Interviewer: The target is bacteriophage lambda head decoration protein D: MTEFLAGSNRMNFPQPPQLFAGSLEVTTNRRQVADNLKFQQYEVIAIVADKIVKFDPEGDDGSEVAAGIIANSVDTTTATGVAGQWSGFYTGGDFNHAALVWPAALTTLAQRRAVFATTATIAISSVL

The starting antibody Fv, numbered sequentially along each chain, is: VH: QVQLVQSGAEVKKPGASVKVSCKASGYTSTKGLIHWVRQAPGQGLEWMGRIKMELGLIKYAPRLQDRVTMTRDTSTSTVYMELSSLRSEDTAVYYCARSYMIPEYYWGQGTTVTVSS VL: DVVMTQSPLSLPVTLGQPASISCKSSQSLLLSYGKNSLNWFQQRPGQSPRRLIYWASNRASGVPDRFSGSGSGTDFTLKISRVEAEDVGVYYCMQSYDHLWTFGQGTRLEIK

Predicted complex (target, then binder):
Amino acid sequence: MTEFLAGSNRMNFPQPPQLFAGSLEVTTNRRQVADNLKFQQYEVIAIVADKIVKFDPEGDDGSEVAAGIIANSVDTTTATGVAGQWSGFYTGGDFNHAALVWPAALTTLAQRRAVFATTATIAISSVL
Amino acid sequence: QVQLVQSGAEVKKPGASVKVSCKASGYTSTKGLIHWVRQAPGQGLEWMGRIKMELGLIKYAPRLQDRVTMTRDTSTSTVYMELSSLRSEDTAVYYCARSYMIPEYYWGQGTTVTVSS
Amino acid sequence: DVVMTQSPLSLPVTLGQPASISCKSSQSLLLSYGKNSLNWFQQRPGQSPRRLIYWASNRASGVPDRFSGSGSGTDFTLKISRVEAEDVGVYYCMQSYDHLWTFGQGTRLEIK
Repeated sequence: MTEFLAGSNRMNFPQPPQLFAGSLEVTTNRRQVADNLKFQQYEVIAIVADKIVKFDPEGDDGSEVAAGIIANSVDTTTATGVAGQWSGFYTGGDFNHAALVWPAALTTLAQRRAVFATTATIAISSVL
Repeated sequence: QVQLVQSGAEVKKPGASVKVSCKASGYTSTKGLIHWVRQAPGQGLEWMGRIKMELGLIKYAPRLQDRVTMTRDTSTSTVYMELSSLRSEDTAVYYCARSYMIPEYYWGQGTTVTVSS
Repeated sequence: DVVMTQSPLSLPVTLGQPASISCKSSQSLLLSYGKNSLNWFQQRPGQSPRRLIYWASNRASGVPDRFSGSGSGTDFTLKISRVEAEDVGVYYCMQSYDHLWTFGQGTRLEIK
């Protein structure tokens, strides 16, 4: 999957909510998605055992470390999805926190900023 | 690299409270989960709960949730476990343990709490 | 609540002989990325617990290769290929599937 840039805000077409909050360099990577999971577009993700998994801020297996933001919805469940898929995810950029999908425990901007506080390439911001 | 150092032994009477500290030192000392586990004399390990150091998110074991309180001080990388309404059955060695990204599980040295009349 | 059941609870072994400890979980411990959230701990007399095995079969750093773990889902085994005097202690399995810990009852290994 190639990088999806939403850098065409100059073209005057609506995209609420905006994904990017600023002009920080956008970077991406790719990984295989773990089995039996569903992700929404722009969901915060973790990487464990070299695979994309759900970010779980209360985890202790590496899932508690946010690794980026998945670029597209993905379904690897046996009922409706395709196992073994690879997906692109953002590793850098300045993101509007309201455009991302977060675990239910993380509801405030301050909590969400803390997730990426030590990730120099990702900033979490408000857009108004 | 991470060391967990616990506060010293305590002797308490039934009905009192005890507060045990666990200080993490070393690289990433504020990361991960700090669990509390106790072991009564001659008995197995009993999980009491855990606290996410950075975010302050807590889960208590259901059996103890009415009597246990966990707090943290991120500026000193220290967590506290307070157990109230002590009974003689609470006599145990209390351990803290850190879990952070497999394979990082580190245990404190243990704190003996004796509850006797 | 996940229940972890160990057997045997007492395991006398002759020096140099193998030992095997079983652990059963009331629910599957298999994670979405293909690993099992099952750990084995050793507690020597008078010491804090020490992790031997993570993800059911991965040896922790500094653990001798005579220790091995196997199993998946609900049934797990810790094996010691040749028991040494320093292996005396209590062995616990522990699940961490939903980031809560549950220990088995423990297996006391002793030299007969």

All structures and binding outcomes here are computed, not measured.

Does the variant with heavy Leu33 to Tyr and light Ser96 to Leu retain less affinity than the start, our first reference?

Designer: Yes, it is predicted to retain less. Heavy Tyr33, in CDR-H1, trades packing on target Asp60 for hydrogen bonds to the target backbone from Pro57 to Gly59, while light Leu96, in CDR-L3, settles against Asp60. Heavy Leu57 loses target Glu58. Two larger side chains may crowd this loop, but neither can be blamed alone.

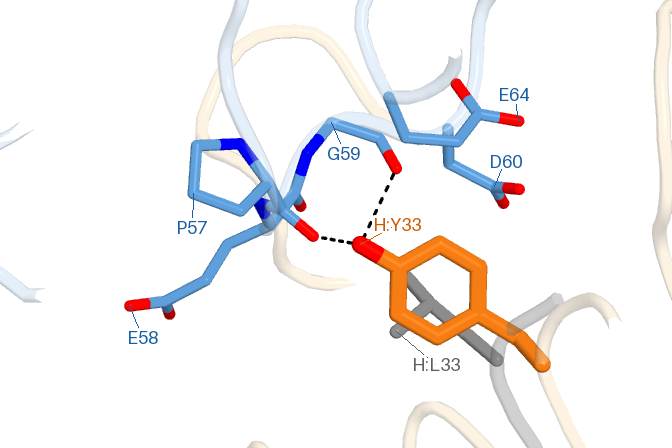
Heavy Leu33 to Tyr beside target Pro57 to Asp60, with the old side chain gray, the new one orange and target residues blue. In every panel, a dashed line is a polar contact in that particular model; some don't hold up in repeat predictions, and the text doesn't count them.

Interviewer: Does heavy Lys52 to Leu make the binder stickier?

Designer: Yes, far stickier in the prediction, and this becomes the reference. The CDR-H2 lysine hydrogen-bonds to the backbone of target Pro57, whereas leucine rests against target Glu58. Light Tyr33 also gains target Lys51. A compact nonpolar side chain may be cheaper to bury here.

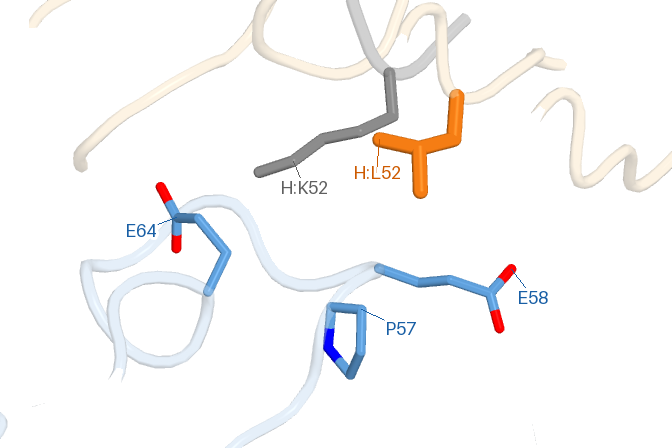
Heavy Lys52 to Leu near target Pro57, Glu58 and Glu64.

Interviewer: Is binding better after heavy Leu55 to Phe, or not?

Designer: Not better; predicted binding is about unchanged, so leucine stays. The ring extends this CDR-H2 contact from target Leu106 to helix residues Gln111 and Ala114, but heavy Leu52 loses target Glu58, perhaps offsetting the gain.

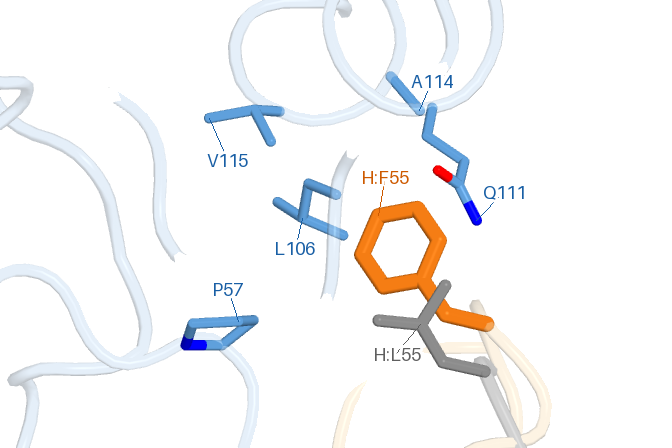
Heavy Leu55 to Phe near target Leu106, Gln111 and Ala114.

Interviewer: Does binding get worse or better with heavy Arg50 to His plus heavy Ile102 to Lys?

Designer: Worse, the prediction says. In CDR-H2, histidine replaces a salt bridge to target Glu58 with a hydrogen bond. In CDR-H3, lysine gains a salt bridge to target Asp60, but heavy Met101 loses its backbone bond there. The new charge pair apparently cannot cover the losses.

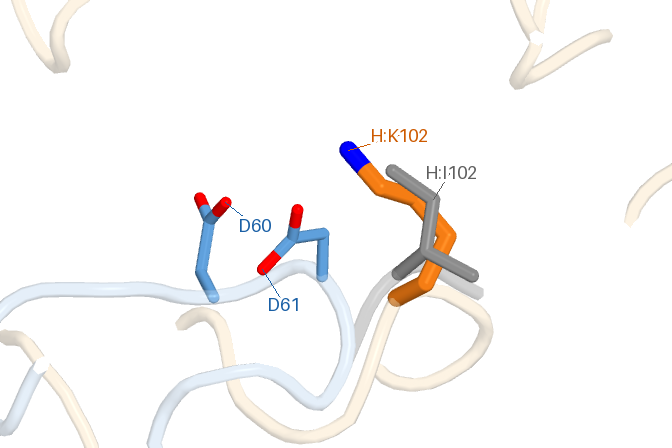
Heavy Ile102 to Lys beside target Asp60 and Asp61.

Interviewer: Should I expect light Lys35 to Leu to leave binding intact, or change it?

Designer: Expect a large change for the worse. This CDR-L1 lysine only grazes target Ala49, and leucine makes no lasting contact, so direct contacts explain little. The effect may be indirect: light Ser32 loses its backbone bond to target Asp35, and a positive charge disappears near an acidic surface.

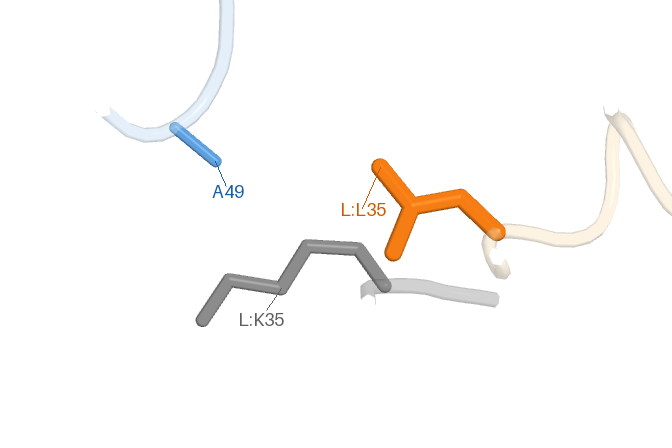
Light Lys35 to Leu near target Ala49.

Interviewer: True or false: heavy Leu55 to Ile with heavy Met101 to Val binds less tightly than the reference.

Designer: True, far less tightly as modelled. Isoleucine merely brushes target Leu106. Valine gives up methionine's packing on target Val65 and its backbone bond to target Asp60, which also loses its hydrogen bond from heavy Ser99. Branching near the backbone may fit poorly at either site.

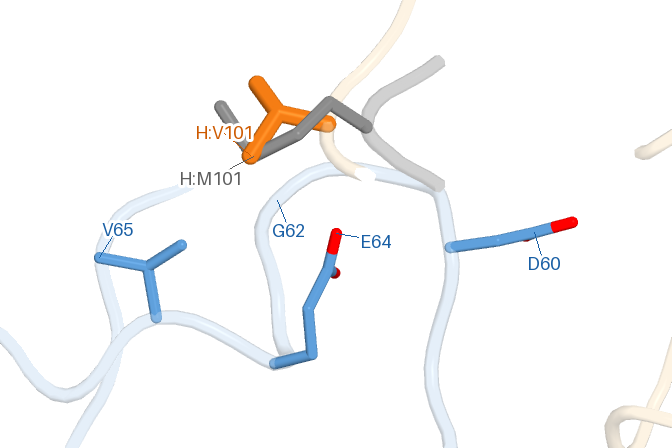
Heavy Met101 to Val near target Asp60, Glu64 and Val65.

Interviewer: Does the light Tyr33 to Val variant retain less affinity?

Designer: Yes, its computed affinity is lower. The CDR-L1 tyrosine lies across target Val48, Ala49, Lys51 and Val53 and hydrogen-bonds to target Asp61. Valine, short and lacking a hydroxyl, reaches only Val48 and Ala49.

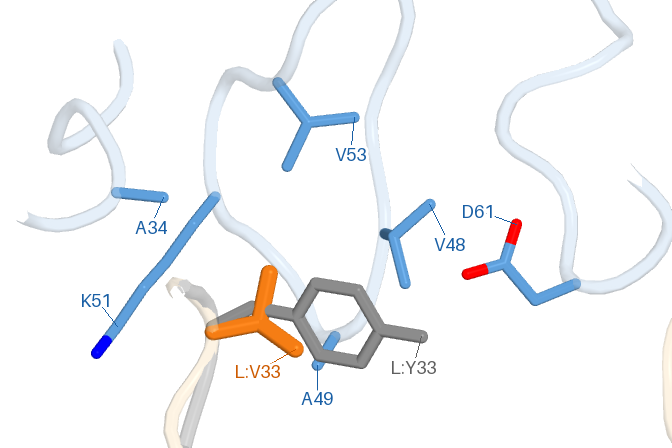
Light Tyr33 to Val near target Val48, Ala49, Lys51, Val53 and Asp61.

Interviewer: Does heavy Arg50 to Met make the binder stickier?

Designer: No, it is predicted to be far less sticky. Uncharged methionine loses the salt bridge and most contact with target Glu58. Heavy Lys59 pairs with that glutamate instead, but seems a poor substitute, and heavy Met101 loses its backbone bond to target Asp60.

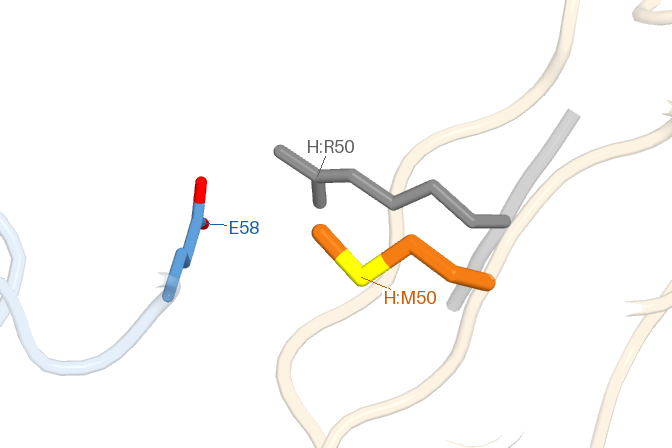
Heavy Arg50 to Met beside target Glu58.

Interviewer: Is binding better after heavy Leu52 to Lys and heavy Tyr100 to Phe?

Designer: No, modelled binding is worse. In CDR-H3, phenylalanine keeps target Glu64 and adds Val65, while the returning lysine gives up packing on target Glu58. Given the earlier single mutation at heavy position 52, lysine is the likelier cause.

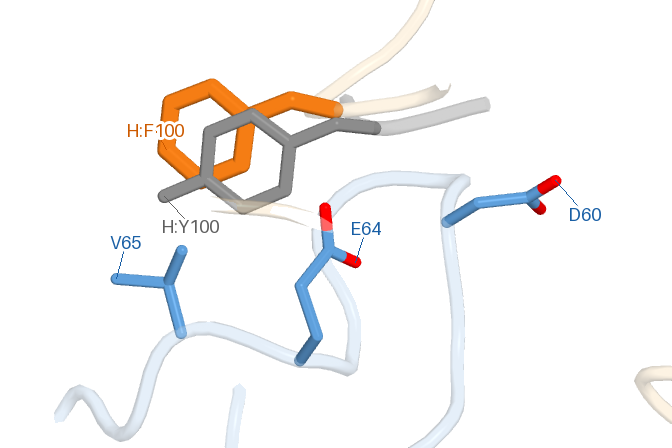
Heavy Tyr100 to Phe near target Asp60, Glu64 and Val65.

Interviewer: Is it worse or better with heavy Leu57 to Glu and light Ser32 to Gly?

Designer: Far worse by prediction, with no reliable placement on the target, so the new contacts are unknown. In the reference, the leucine lies against target Glu58, and the serine bonds to the backbone of target Asp35 and touches Leu37. Glutamate might repel the acidic loop, and glycine might loosen CDR-L1.

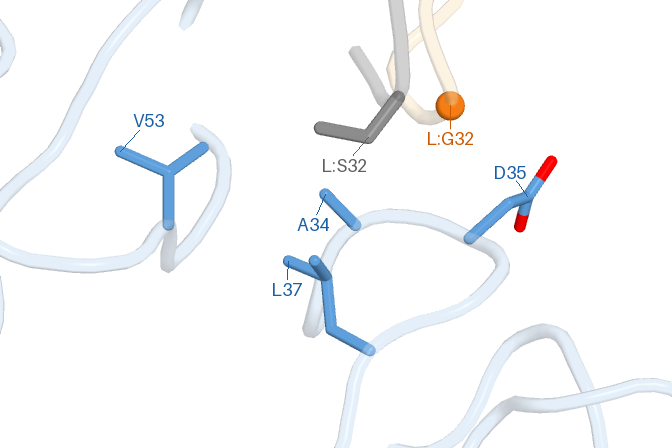
Light Ser32 to Gly, overlaid on the reference pose, near target Asp35 and Leu37.

Interviewer: Should light Trp101 to Arg leave binding intact, or change it?

Designer: Expect a change for the better, making this the reference. The CDR-L3 tryptophan hardly reaches target Asp60, whereas arginine forms a salt bridge with it. That plausibly outweighs light His99 losing target Gly59.

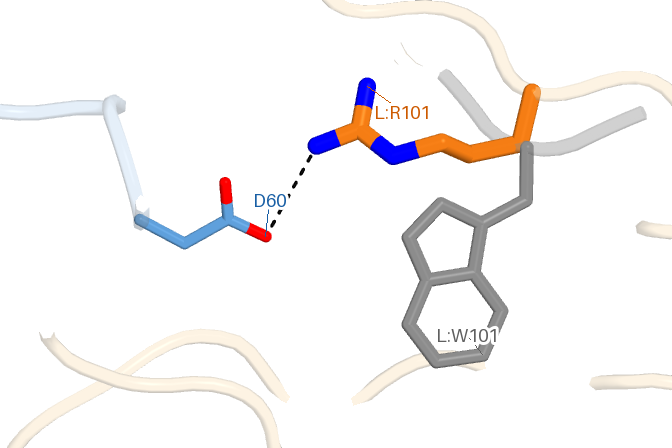
Light Trp101 to Arg beside target Asp60.

Interviewer: True or false: light Trp55 to Lys binds less tightly than the reference.

Designer: True, as predicted here. The CDR-L2 tryptophan covers target Val48, while lysine only skims it and target Asp61. Heavy Met101 also loses its backbone bond to target Asp60. A charge without a firm partner seems a poor trade for hydrophobic packing.

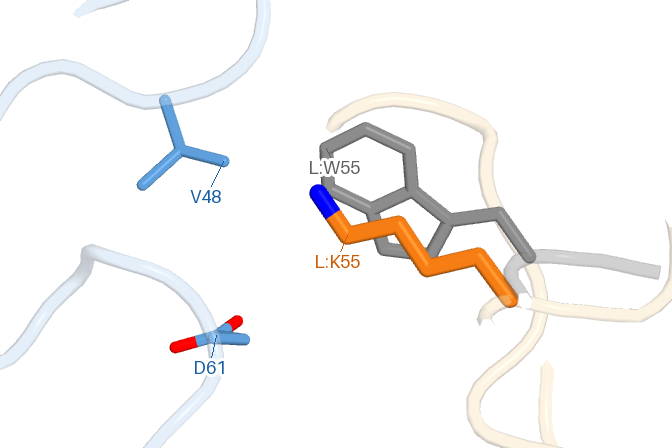
Light Trp55 to Lys near target Val48 and Asp61.

Interviewer: Does heavy Met101 to Lys retain less affinity?

Designer: No, predicted affinity is about the same, and methionine stays. Lysine keeps the backbone bonds to target Asp60 and Glu64, and its long carbon chain presumably mimics methionine against target Val65.

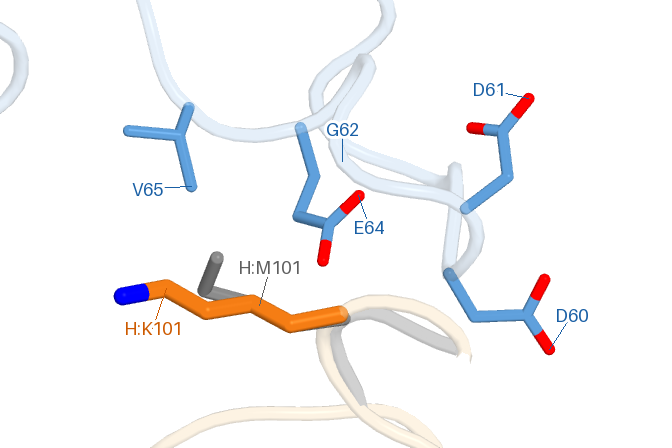
Heavy Met101 to Lys near target Asp60, Glu64 and Val65.

Interviewer: Does heavy Tyr100 to Val make the binder stickier?

Designer: No, about equally sticky as modelled, so it is not kept. Packing on target Glu64 fades, but heavy Lys31 gains a hydrogen bond to that residue's backbone, possibly compensating.

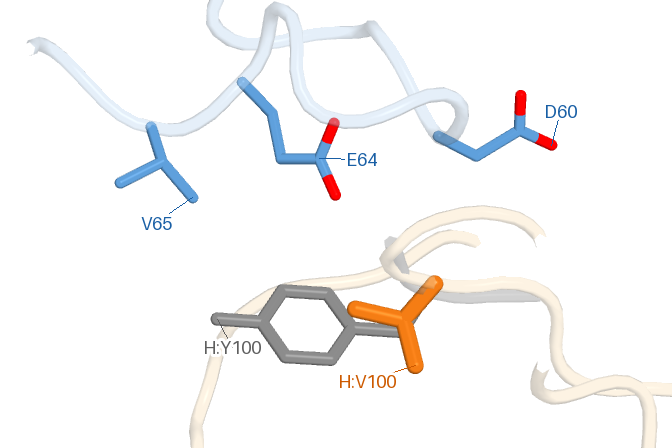
Heavy Tyr100 to Val near target Asp60, Glu64 and Val65.

Interviewer: Is binding better after heavy Leu55 to Phe together with heavy Pro103 to Lys?

Designer: Better, yes, in the prediction, and both enter the reference. Phenylalanine spans target Leu106, Gln111 and Ala114, where leucine now only grazes Leu106. Neither proline nor lysine at the CDR-H3 position holds a target contact. Phenylalanine alone is neutral on an earlier reference, so lysine may help through charge or loop flexibility, but no variant isolates it.

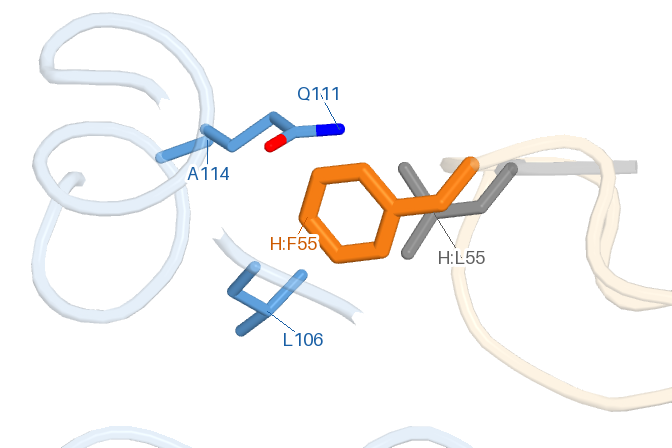
Heavy Leu55 to Phe beside target Leu106, Gln111 and Ala114.

Interviewer: Does binding get worse or better with heavy Met101 to Arg?

Designer: Most likely neither, by the prediction, so the reference stands. Arginine preserves the same backbone bonds and packing on target Val65, suggesting that reach matters more than charge here.

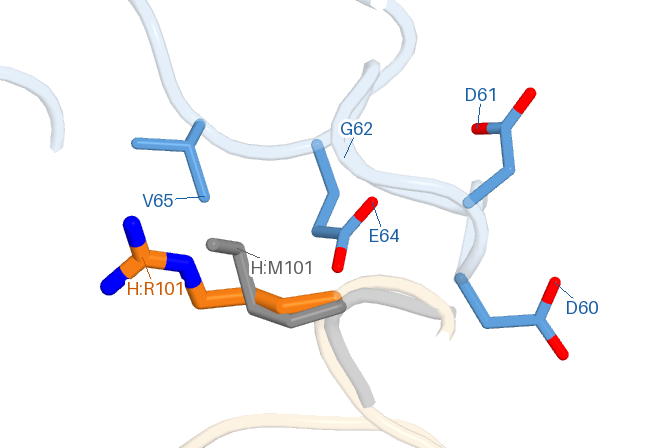
Heavy Met101 to Arg near target Asp60, Glu64 and Val65.

Interviewer: Should I expect light Ser32 to Lys to leave binding intact, or change it?

Designer: Expect it to stay about intact; serine remains. Lysine keeps target Asp35 and Leu37 and adds packing and a hydrogen bond at target Asn36, while heavy Leu33 loses target Glu58. These shifts may cancel.

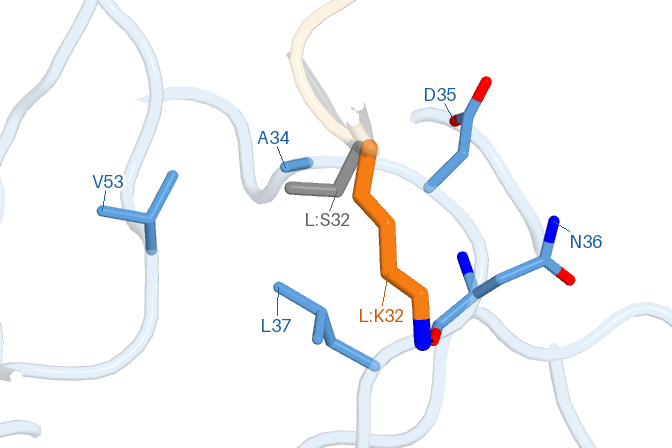
Light Ser32 to Lys near target Asp35, Asn36 and Leu37.

Interviewer: Which design ranks best overall?

Designer: The one carrying heavy Lys52 to Leu, heavy Leu55 to Phe, heavy Pro103 to Lys and light Trp101 to Arg. It is predicted to bind far better than the start, with a confidently modelled interface: VH: QVQLVQSGAEVKKPGASVKVSCKASGYTSTKGLIHWVRQAPGQGLEWMGRILMEFGLIKYAPRLQDRVTMTRDTSTSTVYMELSSLRSEDTAVYYCARSYMIKEYYWGQGTTVTVSS VL: DVVMTQSPLSLPVTLGQPASISCKSSQSLLLSYGKNSLNWFQQRPGQSPRRLIYWASNRASGVPDRFSGSGSGTDFTLKISRVEAEDVGVYYCMQSYDHLRTFGQGTRLEIK

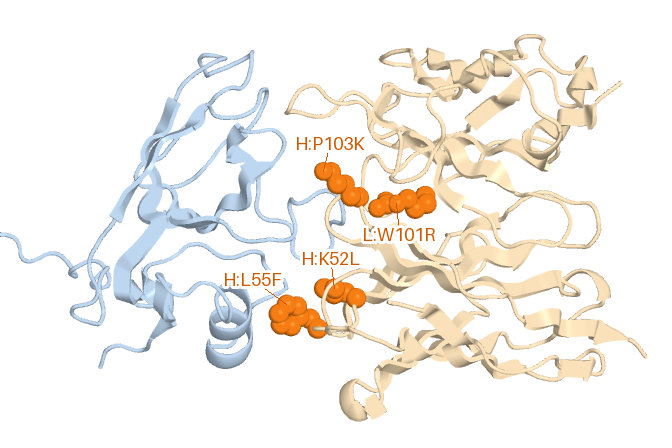
The whole final complex, target pale blue and binder pale orange, with side chains that differ from the start as orange spheres.

Interviewer: What does this target want from a binder?

Designer: The predictions favor well-placed positive charges on its acidic loop: heavy Arg50 for target Glu58 and light Arg101 for target Asp60, which also takes hydrogen bonds from heavy Ser99 and the CDR-H3 backbone. Around these, they favor leucine over lysine at heavy 52, and a long side chain at heavy 101 to reach target Val65. Aromatic light Tyr33 and Trp55 suit the patch around target Val48, and heavy Phe55 is favored in company with heavy Lys103.

They disfavor replacing heavy Arg50 or those light aromatics, and swapping light Lys35 for leucine, despite its slight contact. Paired mutations also caution, less firmly, against an acid at heavy 57 or valine at heavy 101. Extra contacts or positive charges alone do not reliably improve predicted binding.